Reshaping a nanobody against a SnoaL-like polyketide cyclase

A glutamate projects from a helix of the target, a SnoaL-like polyketide cyclase from unclassified Cyanobacteriota, and the starting nanobody gathers side chains from CDR1, CDR3 and its framework around it.

The target sequence is: MTYRSTEQVFRDHLALAQAGDVETDLARNFAPDCVPLTRFGTFMGHAGVRDVAQLVAEQLGPATYDYKTVGWSGELAFLEWTAATDRATIPDGADSFLIQAGQIRAMTIHDSVYPPSTASPQE

The starting nanobody is: QVQLQESGGGLVQPGGSLRLSCAASGSISSDMRRGWYRQAPGKQRELVAAIFSSGRTVYADSVKGRFTISRDNAKNTVYLQMNSLKPEDTAVYYCTAFDPYTKRSYWGQGTQVTVSS

In silico complex, binder last:
């Protein structure tokens, strides 16, 4: 059996995340024992991914993500992104992904949350 | 709709303790995640602590071991116990509730915490 490539998994994840379809994304792209590593600590499995997604949704509300840098090599994928909503601005989103056997096994997530429309002065 | 009211803020010396409370009224439910954010002047708003309906808690690294979030579902109230306070903890603290079904967030008006010698 041939697994999906890193690119195929990563692009599918990005599309589903943009659509806000967490359950389809989990079913297709995340290993059952995947590990999100975040500034709030380590989460585990699909339940952990749901918890992280809920924290993001609280801060942003409905969002359109702007994917700034999208790259992959071997088992690694890298994403830089921004978002701005009526609730918040995230100017520095950065995620990395370990993708093995057609599934995300681990990821890291960085983001800083700023007030809406009045993002912190550039410096 | 949900209304959130913070209390318990104030002025305290470094090393001191405060307990914040957040009472919720209206269409609040035990399925909602509750949390605390803070914002100092000129700084970004940051999540301090959250408690999920399952009882799972998360904390910002800067407060881990010093702050404890807890929940009393019978009173629709969450608490933030803040120990070993530092000047860096000075901020307006906002409580929140997140409805996992509607994806709506509710925010209180905030309470000031000032830690100074």
């Amino acid at each position: 059996m041939t697994y999906r490539s890193t690119e195929q998994v990563f692009r599918d994840h990005l599309a589903l995340a943009q659509a806000g379809d967490v359950e389809t994304d989990l079913a297709r792209n995340f290993a059952p024992d995947c590990v999100p590593l975040t500034r709030f600590g380590t989460f585990m499995g699909h339940a952990g991914v749901r918890d992280v997604a809920q924290l993001v949704a609280e801060q942003l509300g409905p969002a359109t993500y702007d994917y700034k840098t999208v790259g992959w090599s071997g088992e690694l994928a890298f994403l830089e992104w921004t978002a701005a909503t009526d609730r918040a601005t995230i100017p520095d989103g950065a995620d990395s992904f370990l993708i093995q056997a057609g599934q995300i096994r681990a990821m890291t997530i960085h983001d800083s949350v700023y007030p809406p429309s009045t993002a912190s002065p550039q410096e | 709709q949900v209304q959130l009211q913070e209390s318990g803020g104030g002025l305290v010396q470094p090393g001191g303790s405060l307990r914040l409370s957040c009472a919720a009224s209206g269409s609040i439910s035990s399925d909602m995640r509750r949390g605390w954010y803070r914002q100092a002047p000129g700084k970004q708003r940051e999540l301090v602590a959250a408690i999920f309906s399952s009882g799972r808690t998360v904390y910002a690294d800067s407060v881990k071991g010093r702050f404890t979030i807890s929940r009393d579902n019978a009173k629709n109230t969450v608490y933030l116990q803040m120990n070993s306070l530092k000047p860096e903890d000075t901020a307006v603290y906002y409580c929140t509730a997140f409805d996992p079904y509607t994806k709506r967030s509710y925010w209180g008006q905030g309470t000031q915490v000032t830690v100074s010698s």

That glutamate is target E58. Target D51, Q54 and L55 share its helical surface, while target F40, F43 and R87 lie in loops. All structures and binding outcomes here are computed predictions, and none comes from an experiment. Each mutant is made from the best design so far and compared with it.

1. Problem: What does R56K, in the binder's CDR2, do? Solution: Predicted affinity increases, and the replacement is kept. Arginine rests against target F43 and forms a salt bridge with target D51. Lysine keeps the F43 contact but gives up the bridge, which therefore seems dispensable. The contacts do not explain the gain itself.

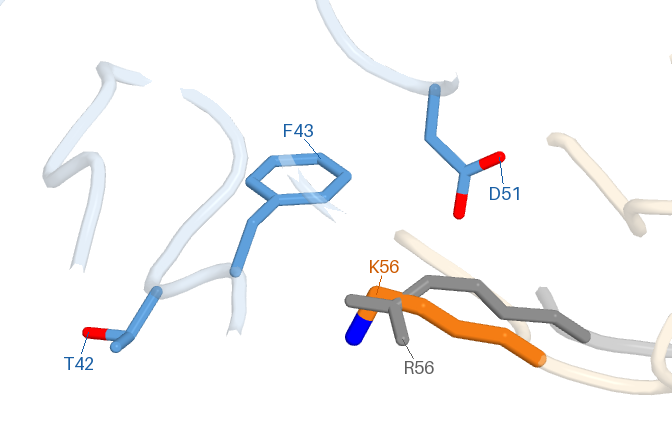
R56K beside target T42, F43 and D51, with the old side chain gray, the new one orange and target residues blue. In every panel, a dashed line is a polar contact in that particular model; some don't hold up in repeat predictions, and the text doesn't count them.

2. Problem: How does R33M, in CDR1, fare? Solution: The modelled interface improves greatly, and this mutant becomes the best design so far. Arginine lies against target L55 and E58, pairing with the charge of E58. Methionine loses that salt bridge, still touches both residues and adds Q54. Elsewhere, binder Q44 meets target P115 and binder V58 meets target F40. A flexible nonpolar chain may fit this helix better and let the whole binder settle closer.

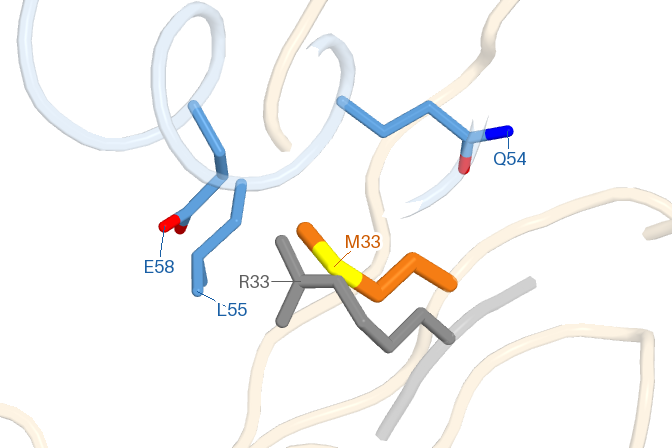
R33M with target Q54, L55 and E58.

3. Problem: What follows from S105W, in CDR3? Solution: Predicted affinity falls sharply, so serine stays. Its hydroxyl makes a hydrogen bond to target R87, whereas the tryptophan mutant cannot be placed reliably on the target. Losing the bond and adding a bulky ring are both plausible causes.

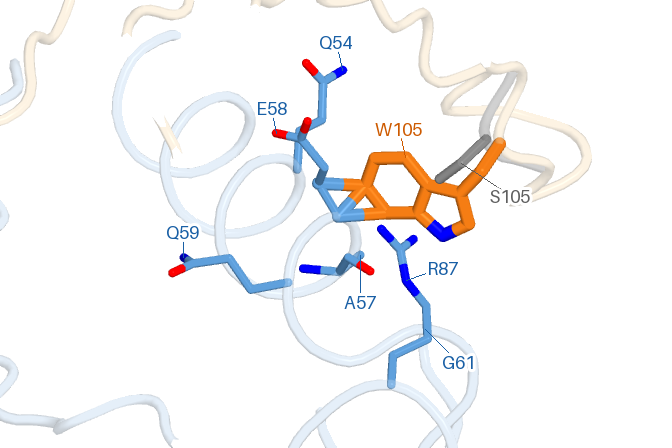
S105W with target Q54, A57, E58, Q59, G61 and R87.

4. Problem: How does the calculation treat D31W, in CDR1? Solution: Predicted affinity is essentially unchanged, and the replacement is not kept. Aspartate and tryptophan each only graze target Q54, which suggests that this position lies too far out for its size or charge to matter.

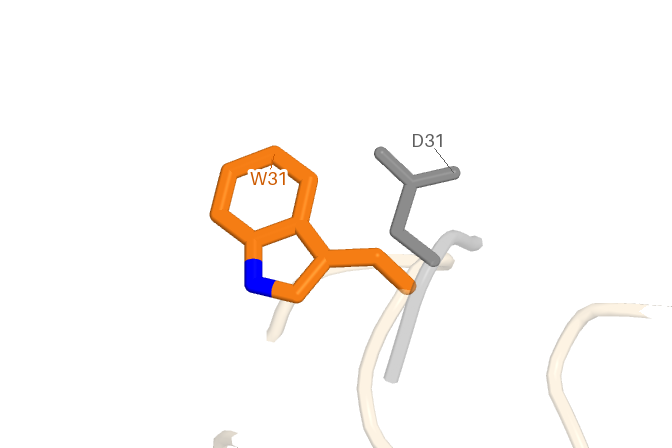
D31W, with no target residue near enough to draw.

5. Problem: What happens when K56D reverses a charge in CDR2? Solution: The mutant performs about equally in silico, and lysine remains. In the best design so far, lysine contacts target F43 and donates a hydrogen bond to the backbone of target T42. Aspartate does neither and sits near the like charge of target D51. The contacts would suggest a penalty, so this position appears more tolerant than it looks.

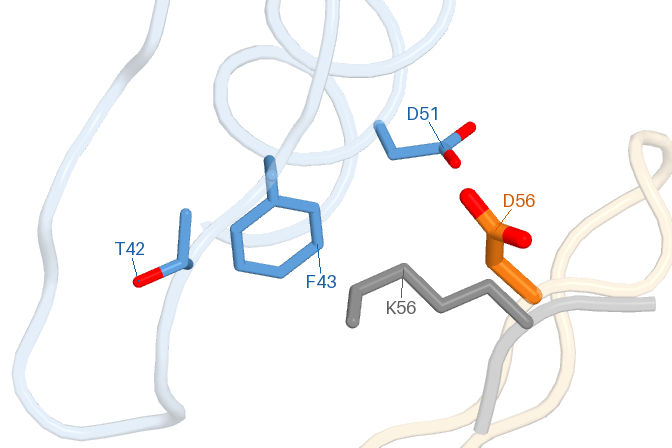
K56D with target T42, F43 and D51.

6. Problem: What is the effect of P100D, in CDR3? Solution: Predicted affinity rises, and the replacement is carried forward. Proline leans on target Q54, while aspartate hardly reaches it. However, binder F52 now contacts Q54, and binder S53 hydrogen-bonds to it through both backbone and side chain. The benefit is probably indirect, with removal of the rigid proline letting Q54 engage CDR2.

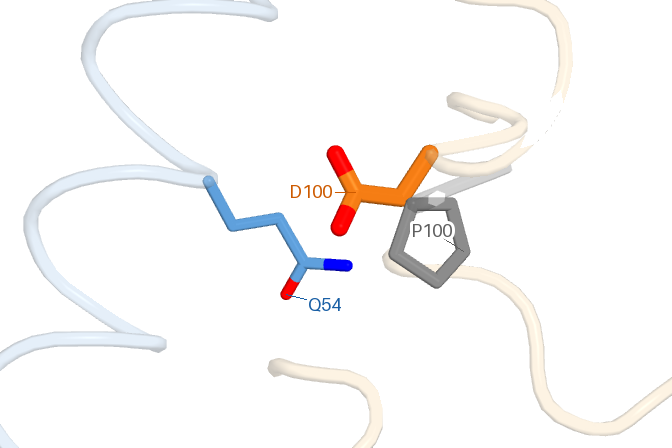
P100D with target Q54.

7. Problem: How does K103Q, in CDR3, compare? Solution: The calculation has no clear preference, and lysine stays. Both residues make a backbone hydrogen bond with target R87, a kind of contact that can survive a change of side chain. A new hydrogen bond from binder D100 to target Q54 brings no evident advantage.

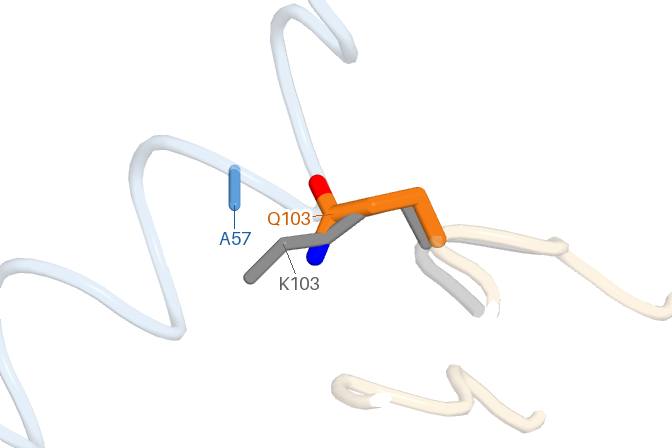
K103Q with target A57.

8. Problem: What comes of S54D, in CDR2? Solution: It is strongly disfavored by the calculation and is dropped. Serine hydrogen-bonds to target D51, but with aspartate no dependable binding arrangement emerges. The likely reason is that a hydrogen bond donor gives way to a carboxylate facing another carboxylate.

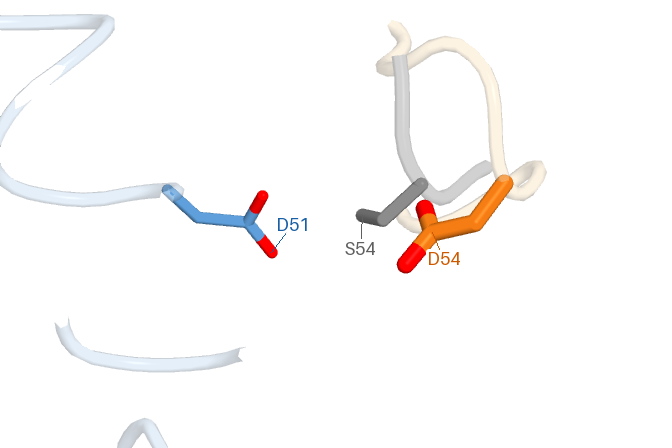
S54D, laid onto the earlier design's pose, with target D51.

9. Problem: What does V58I, in CDR2, change? Solution: The mutant outperforms the best design so far in silico and takes its place. Valine sits against target F40 and F43. Isoleucine holds both contacts and also reaches target L55, so its extra carbon probably fills more of the hydrophobic patch between loop and helix.

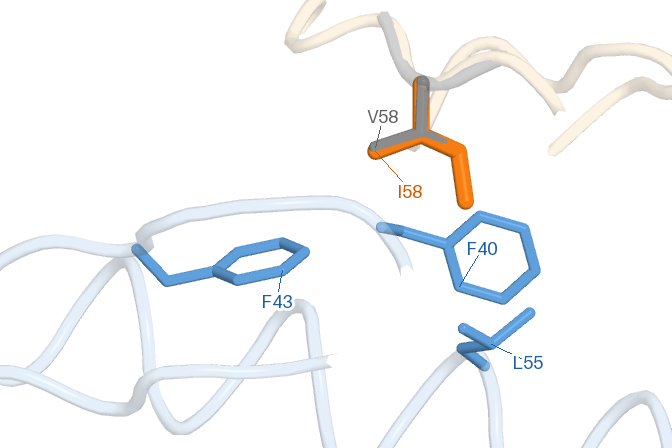
V58I with target F40, F43 and L55.

10. Problem: How does the design respond to F52I, in CDR2? Solution: Predicted affinity decreases, and phenylalanine is retained. Its ring touches target F43, D51, Q54 and L55. Isoleucine keeps the helix contacts but misses F43. Its shape, branched close to the backbone, may fit poorly, although this mutant alone cannot separate shape from the lost contact.

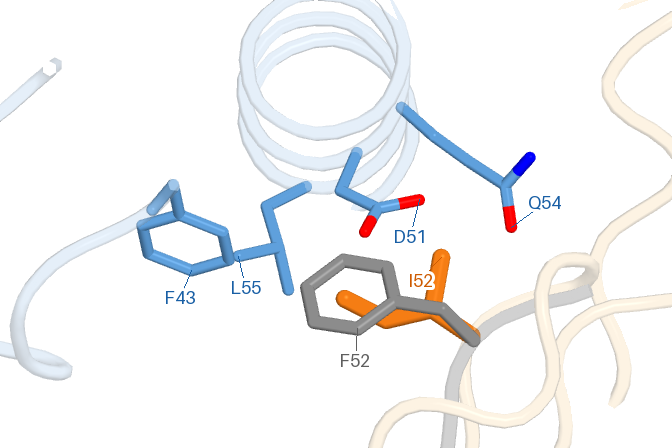
F52I with target F43, D51, Q54 and L55.

11. Problem: Where does R104L, in CDR3, leave the design? Solution: Predicted affinity holds about steady, and arginine stays. Either side chain merely brushes target R87, so trading a positive charge for a nonpolar group apparently changes little at the interface.

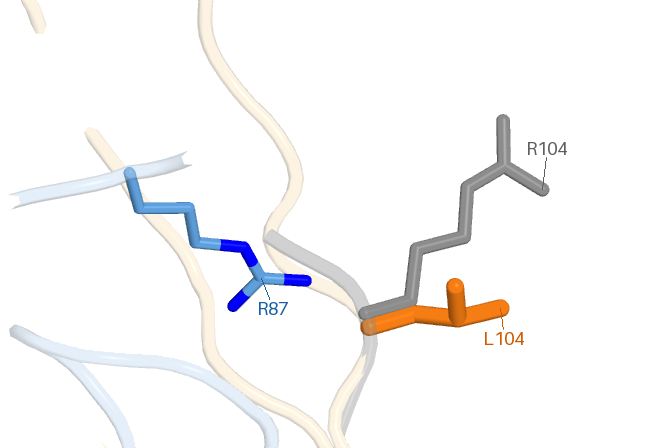
R104L with target R87.

12. Problem: What results from F52L, in CDR2? Solution: The two designs are roughly level in silico, and phenylalanine remains. Leucine contacts target D51 and L55 but loses F43 and Q54. Binder M33 also leaves target L55, while binder D100 gains contact with target Q54. Since leucine misses F43 at no clear cost, that loss alone is unlikely to explain the isoleucine result.

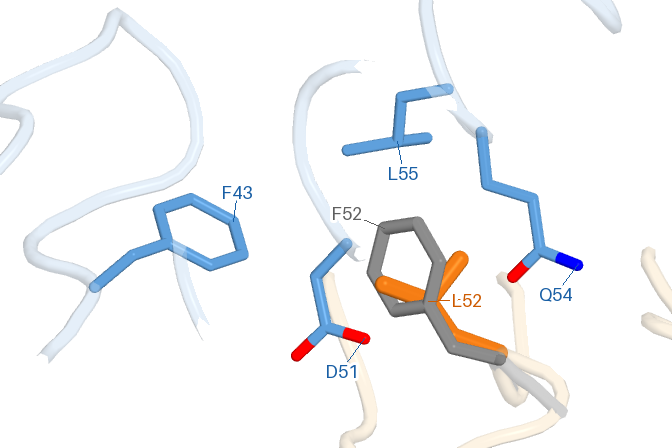
F52L with target F43, D51, Q54 and L55.

13. Problem: What does T96D, at the base of CDR3, do? Solution: The modelled interface deteriorates, and the replacement is discarded. Threonine, hydrogen-bonded to target E58 in the starting design, by now only skims it. Aspartate puts a negative charge beside that glutamate, and repulsion may outweigh a new contact between binder D100 and target Q54.

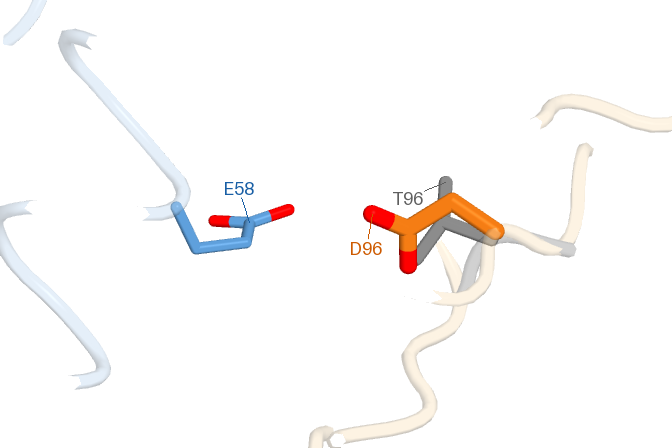
T96D with target E58.

14. Problem: How does T96R fare at the same position? Solution: It underperforms in silico, so threonine stays. Unlike threonine, arginine engages target E58 closely, with a salt bridge and a hydrogen bond to its backbone, and binder D100 again meets target Q54. Yet the arginine also approaches the positive target R87. With both charges disfavored, a small neutral residue seems better suited to a spot near both E58 and R87.

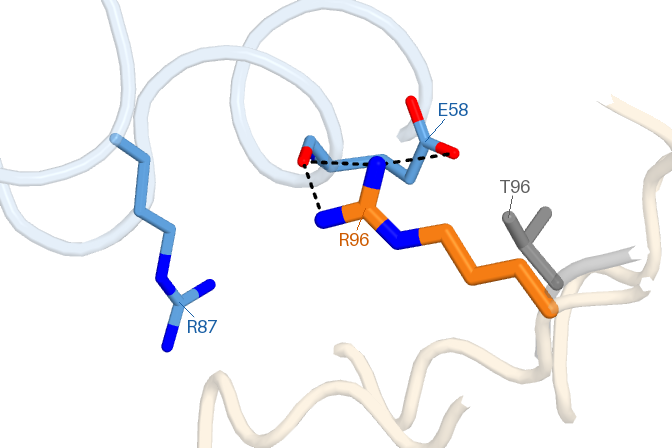
T96R with target E58 and R87.

15. Problem: What follows from Y59F, in CDR2? Solution: Predicted affinity scarcely moves, and tyrosine is kept. Both rings make only glancing contact with target F40, so the hydroxyl that distinguishes them appears to have little role here.

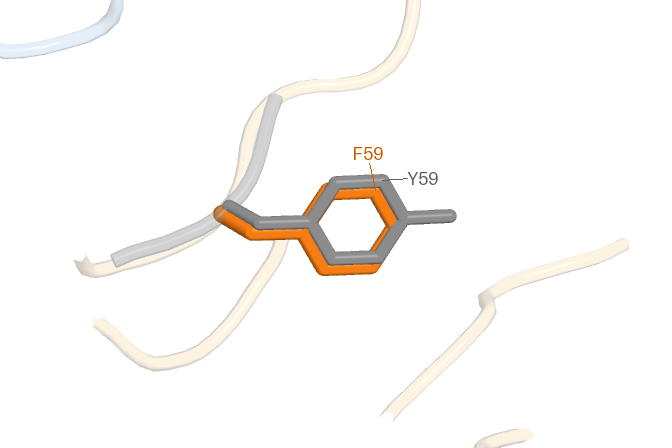
Y59F, with no target residue near enough to draw.

16. Problem: What is the effect of F52H, in CDR2? Solution: Predicted affinity falls steeply, and the mutant is set aside. Phenylalanine spans target F43 and the helix, whereas histidine leaves the binder without a trustworthy placement. A smaller, polar ring is probably a poor partner for target F43 and L55.

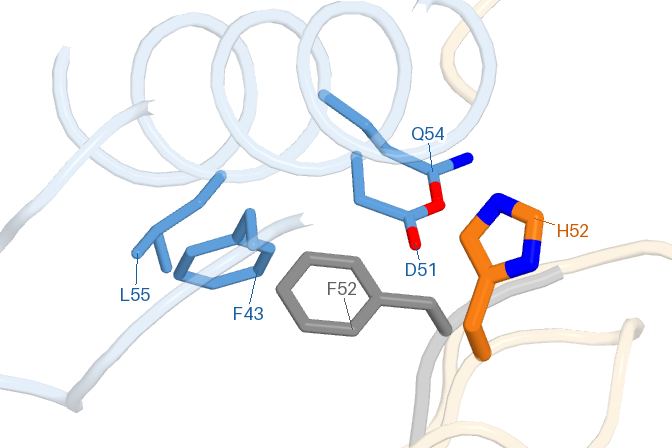
F52H, laid onto the earlier design's pose, with target F43, D51, Q54 and L55.

17. Problem: How does F52Y, in CDR2, compare? Solution: The calculation disfavors it, and phenylalanine stays. Tyrosine still touches target D51 and Q54 and adds a hydrogen bond to the D51 backbone, but it loses F43 and L55. Binder D100 gains contact with target Q54, while binder M33 leaves target L55 and binder S54 loses its bond to target D51. Accommodating the hydroxyl seems to disturb the neighboring contacts.

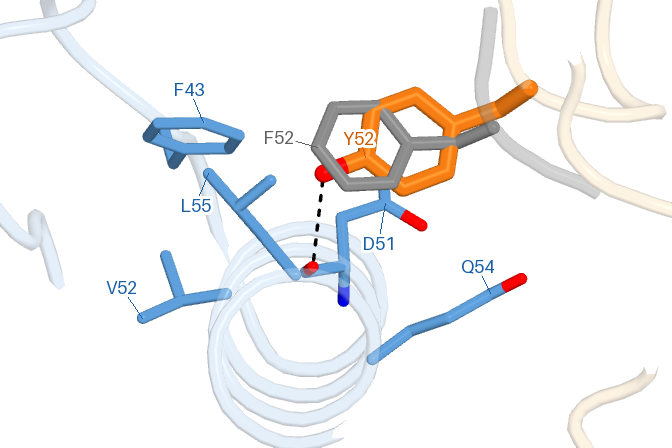
F52Y with target F43, D51, V52, Q54 and L55.

The best design overall carries R33M+K56 from R56K, together with V58I+P100D. It far outperforms the starting nanobody in silico, and its interface is predicted with confidence.

Its sequence is: QVQLQESGGGLVQPGGSLRLSCAASGSISSDMMRGWYRQAPGKQRELVAAIFSSGKTIYADSVKGRFTISRDNAKNTVYLQMNSLKPEDTAVYYCTAFDDYTKRSYWGQGTQVTVSS

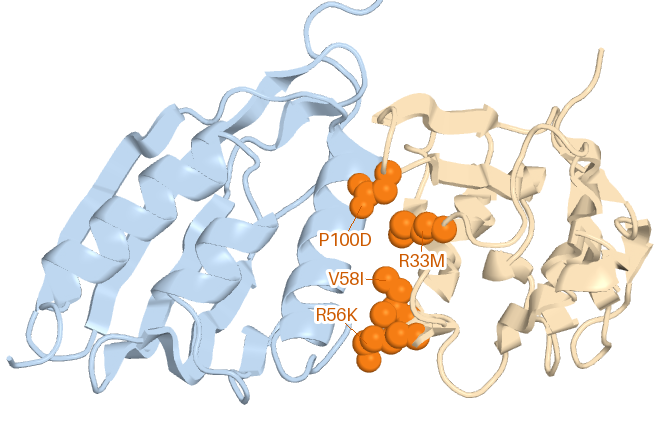
The whole final complex, with the target pale blue, the binder pale orange and the side chains that differ from the start as orange spheres.

Against this target, the predictions favor nonpolar side chains over target F40, F43 and L55: methionine at binder position 33, isoleucine at 58 and phenylalanine at 52, where leucine is tolerated. Binder Y37 and F98 at target E58, L47 at target F40 and Q44 at target P115 extend the modelled interface, although no mutant tests them.

Around this core, the predictions favor small polar partners, with binder S54 bonding to target D51 and binder S105 to target R87. Aspartate is preferred to proline at binder position 100, apparently because binder F52 and S53 then engage target Q54. Lysine is preferred to arginine at binder position 56, though aspartate does about as well as lysine. Binder positions 31, 59, 103 and 104 are indifferent to the replacements tried.

The calculation disfavors an acid at binder position 54, tryptophan at 105, either charge at 96, and isoleucine or a polar ring at 52. It also gives little reason to chase salt bridges here: predicted affinity rises with replacements that give up bridges to target D51 and E58, and falls with the one that adds a bridge to E58.